Minibinder variants against an HTH TetR-type domain-containing protein

The target was a bacterial HTH TetR-type domain-containing protein, or possibly a single domain of it. The site ran across several of its helices and the adjoining loops, combining nonpolar side chains with serines, glutamines and glutamates.

Target sequence: MLREQIAASLEEAFSKYGFAEPSVAQLKTACNVSLRTLYKYYPSKEAMIVGALEYRHQRYLTFLLNESPSNGVESALYIFNKLEQWMKEYAPHGCLSMNAIAAFPDNPLINKAVKEHKEEVRQFLGQQSQREDLSTALFLLHEGVSSAWPVLGKEAITSAQKALLQLLEEDS

Starting minibinder, 69 residues: RFKYPLEYAGFLIEKAARLYKELTAGVRSGESLKKAIKTTKKVIRFLAMAEKTLRRVLAAMKEAEKLDN

Structure prediction before any mutation:
């Protein structure tokens, strides 16, 4: 299906070149489609950005959940191990969604998409850890790691895992 | 096509199935009703996440059918 193939190519292009810099003509070339075909599925650069972010978000949650253990504490630790792998391979400079916000801070559709994706991450963390009362705390650790990764690397991960073990231990 | 959301739903179903096996094993071994209720709620939540994901995929498939061709 062509929509999804274009979204994957758009994610790759935005990850490499940033959100503000590439023109639609350059995005068309990166996707290896005609301009008509690109606009059929994504009628504006704004729609292309949102489509790429949605594709990346689904890919991200799938990546985190793959081979996840059944135990809540083990699942929480596992998510941060997977986050380390993700940051190395796909987000070495931090969260791509926040880069989209930084490039277009007043864009309501981009803001809405990022807000919805972050809310799904927050819910995912509470559900997978089996501690929905800690969803927001775990989310803040997740966001802290993503922001600190370019500076701290693995230390961000190991520090967050130490903190989450203390949080989970206090209510057992 | 639809690879990641279908894989995500599949992983959620598998996780629910593993928790379901824990539930039935615990009931057979006489584990407390409090723990059984807690595990049952977890199974329901993972199944609900899988259903939500599949409904989003179904909507996207219907939209793609309208746009393609």
């Amino acid at each position: 299906m062509l929509r999804e193939q274009i979204a994957a190519s758009l994610e790759e292009a935005f990850s490499k070149y940033g959100f503000a810099e590439p023109s639609v003509a350059q995005l068309k070339t990166a996707c290896n489609v005609s301009l008509r075909t690109l606009y059929k599925y994504y009628p504006s650069k704004e729609a292309m950005i949102v489509g790429a972010l949605e594709y990346r978000h689904q890919r991200y949650l799938t990546f985190l959940l793959n081979e996840s253990p059944s135990n809540g504490v083990e699942s929480a630790l596992y998510i941060f191990n997977k986050l380390e792998q993700w940051m190395k391979e796909y987000a070495p400079h931090g969260c791509l969604s926040m880069n989209a916000i930084a490039a277009f801070p007043d864009n309501p559709l981009i803001n809405k998409a990022v807000k919805e994706h972050k809310e799904e991450v927050r819910q995912f963390l509470g559900q997978q850890s089996q501690r929905e009362d800690l969803s927001t705390a775990l989310f803040l650790l997740h966001e802290g790691v993503s922001s600190a990764w370019p500076v701290l690397g693995k230390e961000a991960i190991t520090s967050a895992q130490k903190a989450l073990l203390q949080l989970l231990e206090e209510d057992s | 096509r639809f690879k990641y959301p279908l894989e995500y739903a599949g992983f959620l179903i598998e996780k629910a199935a593993r928790l379901y096996k824990e539930l039935t094993a615990g009931v057979r071994s006489g584990e407390s009703l409090k723990k059984a209720i807690k595990t049952t709620k977890k199974v329901i939540r993972f199944l609900a996440m899988a259903e939500k994901t599949l409904r989003r995929v179904l909507a996207a498939m219907k939209e793609a059918e309208k746009l393609d061709n």

Every structure and every effect on binding described here came from computational prediction, not from laboratory measurement.

In the starting model, the binder's first helix lay along target Y55, Q58, R59, L61, T62 and L65 and reached the loop at target S68 and P69. Its second helix passed target Q127, Q128, Q130 and E132, and both ends of the binder approached the target's N-terminus. Each candidate was made from the best design so far, called the parent sequence, and compared with it. All mutations were in the binder.

1. Predicted binding to the target after F46S: reduced. In the parent sequence, F46 on the second helix rested against target Q128. With serine there, the binder could not be placed with confidence, so no new contacts could be read. Serine may have been too short to reach the glutamine that the ring had covered. The mutation was dropped.

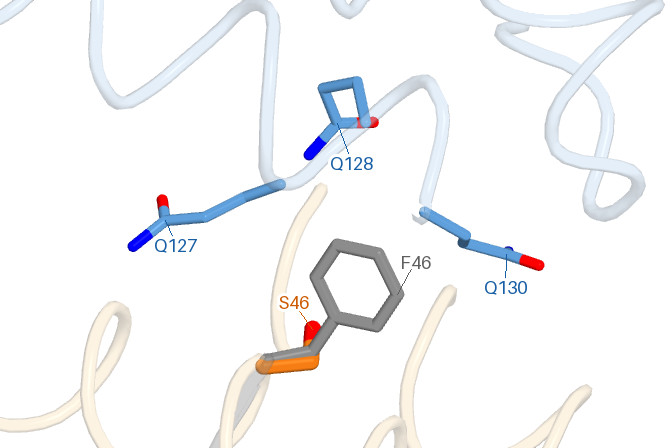
F46S laid onto the parent's pose near target Q127, Q128 and Q130, with the old side chain in gray, the new one in orange and target residues in blue. Throughout, dashed lines are the polar contacts of just the one model drawn; a bond that most other predictions lack is treated as absent in the text.

2. When it came to F46K, modeled binding got worse. The ring that had met target Q128 gave way to a long, flexible, charged side chain, and no reliable complex emerged. Length alone was apparently not enough, and another positive charge may have been unwelcome beside binder K42 and R45. The parent sequence stayed as it was.

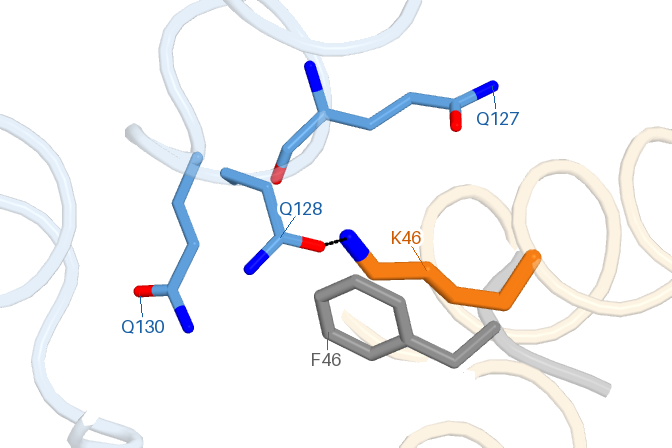
F46K, shown with target Q127, Q128 and Q130.

3. The model said L12S weakened the interface. L12, on the first helix, had made a hydrophobic contact with target L65, which binder Y8 and F11 also touched. The serine variant had no dependable placement. A small hydroxyl side chain probably left a gap in this nonpolar cluster, and it may also have made the helix less stable. Leucine was retained.

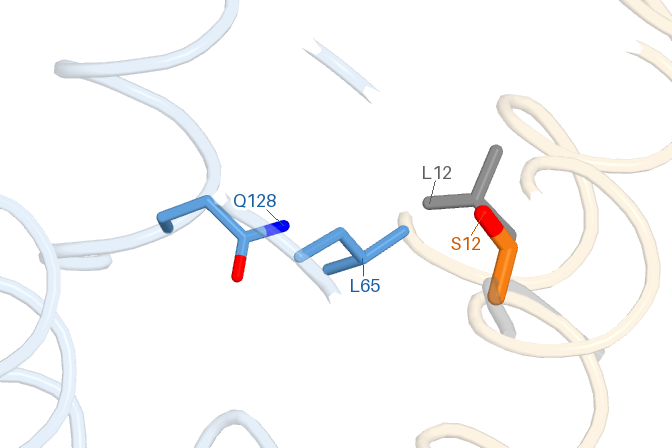
L12S, shown with target L65 and Q128.

4. Y8M was evaluated, and the predicted verdict was a loss. From the first helix, Y8 had nestled among target L61, T62, L65 and F124, a largely hydrophobic patch spanning neighboring helices. With methionine, the binder's position was uncertain. Since methionine is also nonpolar, the result suggested that the patch needed the breadth and rigidity of a ring. Tyrosine stayed.

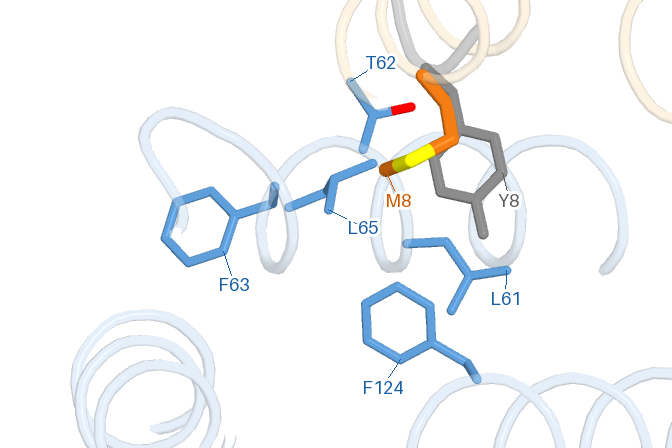
Y8M laid onto the parent's pose, with target L61, T62, F63, L65 and F124.

5. The modeling suggested that A64R, versus the parent sequence, loosened binding. A64, near the end of the second helix, had sat against target M1. The arginine variant gave no trustworthy arrangement to inspect. A bulky, charged side chain may have fitted poorly where a methyl group had met the target's N-terminal methionine. The mutation was not kept.

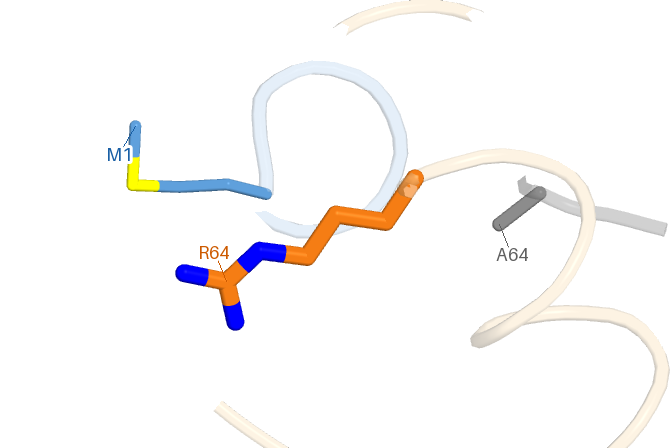
A64R, shown with target M1.

6. Computed binding to the target after M49R: reduced. M49, on the second helix, had leaned on target Q127, and with arginine the model could not settle on a binding position. One possible reason was that the mutation replaced nonpolar packing with more positive charge on a helix face already carrying binder K42, R45 and R56. The starting design remained the parent sequence.

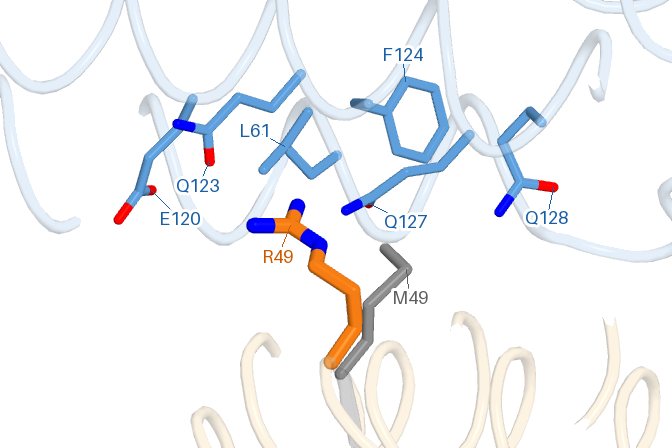
M49R laid onto the parent's pose, with target L61, E120, Q123, F124, Q127 and Q128.

7. As for K42A, predicted binding got far better. K42, on the second helix, had both hydrogen-bonded to target Q130 and lain against it. Alanine kept the packing and gave up the hydrogen bond, so the contacts alone did not explain so large a gain. Alanine favors helices, and it may also have spared the interface the cost of immobilizing a lysine and stripping water from its charge. K42A was carried forward.

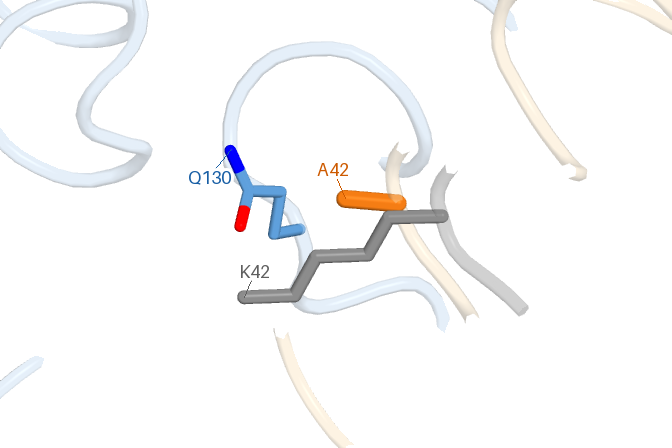
K42A, shown with target Q130.

8. The model said E22T left the interface about as strong as before. E22, on the first helix, had only grazed target S70, and threonine made no consistent contact with the target. Binder R18 meanwhile picked up a hydrogen bond to S70. Position 22 seemed to lie at the rim of the site, where a neighbor could take over a marginal interaction. The parent sequence kept E22.

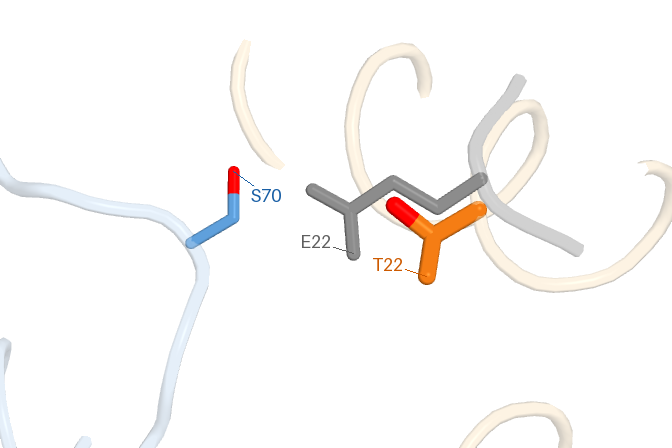
E22T, shown with target S70.

9. Y8N was assessed, and the computed verdict was a large loss. The tyrosine's contacts with target L61, T62, L65 and F124 disappeared, and the binder docked differently, with N8 against target L77 and hydrogen-bonded to target N81. A short amide was presumably a poor cover for the original hydrophobic patch. Together with Y8M, this pointed to the aromatic side chain as an anchor that held the first helix in place. Y8N was discarded.

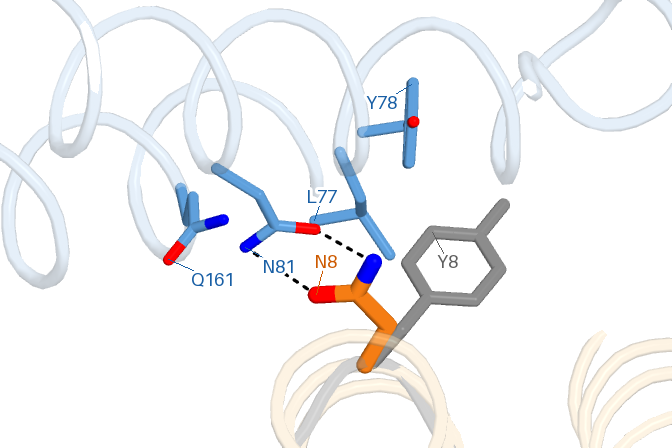
Y8N, with the parent binder laid onto the new pose beside target L77, Y78, N81 and Q161.

10. The modeled complex suggested that R1M tightened binding relative to the parent sequence. Arginine, in the binder's N-terminal loop, had only brushed target M1 and E4. The new methionine settled against target E4, A7, G51, E54 and Y55, and the backbone of binder K3 gained a hydrogen bond to target E4. The small alanine and glycine likely left a hollow beside the tyrosine ring that suited a flexible, nonpolar side chain. Filling it seemed to matter more than offering a positive charge to the nearby glutamates. The parent sequence became R1M/K42A.

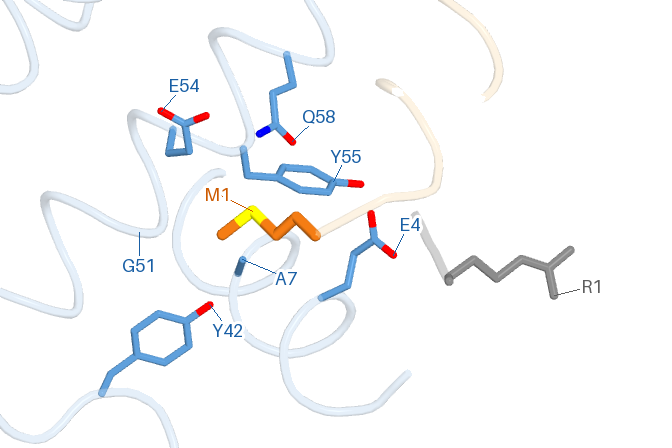
R1M, with the parent binder laid onto the new pose beside target E4, A7, Y42, G51, E54, Y55 and Q58.

11. Predicted binding to the target after K15Q: sharply reduced. K15, on the first helix, had hydrogen-bonded to target S68, S75 and Q128 and to the backbone of P69, while resting against S70. Glutamine bonded only to the backbone of S68 and P69, and binder A42 lost its contact with target Q130. Lysine's long reach and charged amino group appeared well matched to this cluster of oxygen atoms, tying the loop to the helices beside it in a way the shorter, neutral amide could not. Lysine was retained.

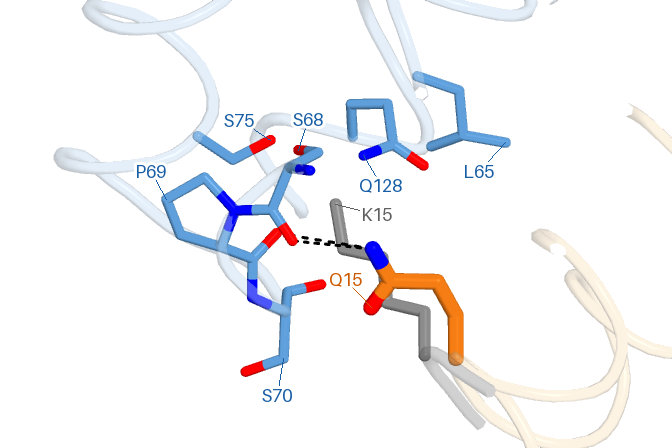
K15Q, shown with target L65, S68, P69, S70, S75 and Q128.

12. When it came to F11L, modeled binding got better. F11, on the first helix, had covered target T62, L65 and N66. Leucine held on to L65 and N66, while binder E7 now met T62. The smaller side chain may have let the helix seat more comfortably while preserving the hydrophobic contact with L65. The mutation was adopted, making the parent sequence R1M/F11L/K42A.

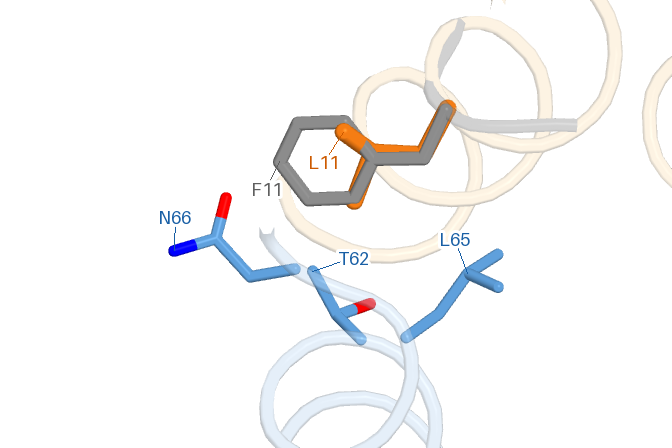
F11L, shown with target T62, L65 and N66.

13. The model said F46N strengthened the interface. Where phenylalanine had simply lain against target Q128, asparagine formed a hydrogen bond to it, and binder K15 gained packing against the same residue. A neutral amide can both donate and accept hydrogen bonds, which makes it a natural partner for glutamine. Serine may have lacked the reach and lysine the suitable chemistry, although both had been tried in the starting design, so the comparison was not direct. F46N joined the parent sequence.

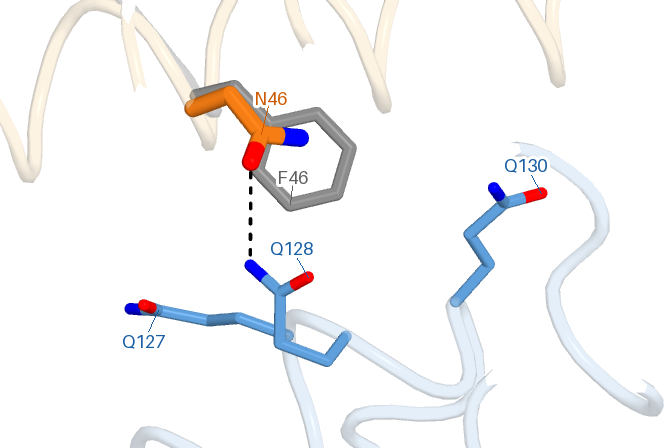
F46N, shown with target Q127, Q128 and Q130.

14. L19Q was evaluated, and the predicted verdict was roughly neutral. L19, on the first helix, had touched target S70. Glutamine kept that contact and added a hydrogen bond to the S70 backbone. Elsewhere, binder K15 shifted its packing from target Q128 to S68, binder R45 came against target Q130, and binder M1 lost touch with target E54. These changes may have canceled out, and a hydrogen bond at the rim often gains little because water competes for it. Leucine stayed.

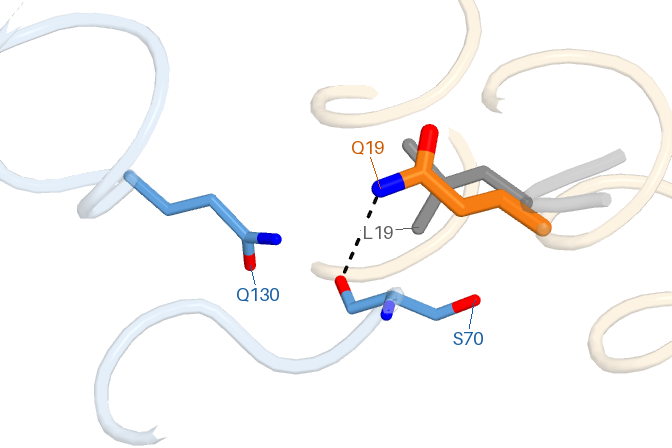
L19Q, shown with target S70 and Q130.

15. The modeled complex suggested that M1Y, versus the parent sequence, did not appreciably change binding. At the binder's N-terminus, tyrosine kept methionine's contacts with target E4, A7, G51, E54 and Y55. It also reached target Q58 and hydrogen-bonded to target Y42 and the backbone of G51. The extra contacts brought no clear benefit, perhaps because methionine already filled the hollow adequately and burying a hydroxyl has its own cost. Methionine was kept.

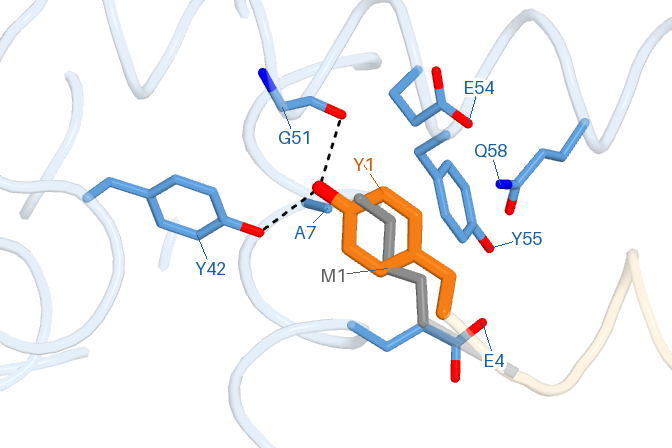
M1Y, shown with target E4, A7, Y42, G51, E54, Y55 and Q58.

The best design overall was R1M/F11L/K42A/F46N. It was predicted to bind far better than the starting design, and its interface was modeled with confidence.

Final sequence: MFKYPLEYAGLLIEKAARLYKELTAGVRSGESLKKAIKTTKAVIRNLAMAEKTLRRVLAAMKEAEKLDN

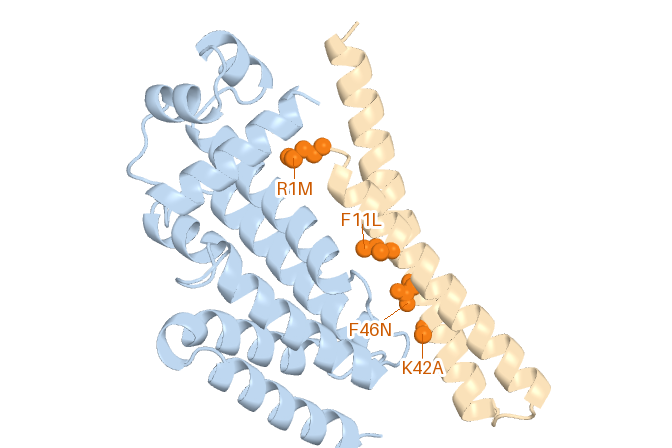
The whole final complex, with the target in pale blue, the binder in pale orange and the side chains changed by R1M/F11L/K42A/F46N as orange spheres.

For this target, the predictions favored a binder anchored through its first helix. The central features were an aromatic Y8 on the patch formed by target L61, T62, L65 and F124, and a long, positively charged K15 among target S68, P69, S75 and Q128. Between them, leucines at binder positions 11 and 12 covered target L65. At binder position 1, a sizable uncharged side chain suited the surface around target A7, G51 and Y55, with methionine and tyrosine doing about equally well.

On the second helix, the predictions favored a small alanine at position 42 against target Q130 and an asparagine at 46 to pair with target Q128. Binder R45 and R56 formed salt bridges with target E132 and E120, respectively, though neither was tested by mutation. On the first helix's rim, binder positions 19 and 22 tolerated the polar replacements tried without benefiting from them.

The predictions argued against removing the ring at binder position 8, shortening and neutralizing K15, or placing serine at 12 or 46. They also disfavored arginine at 1 and lysine at 42 and, in the starting design, lysine at 46 and arginine at 49 or 64. Despite the glutamates around the site, positive charge was not a general advantage, and the fit of each side chain to its own part of the target appeared to matter more than simply adding contacts.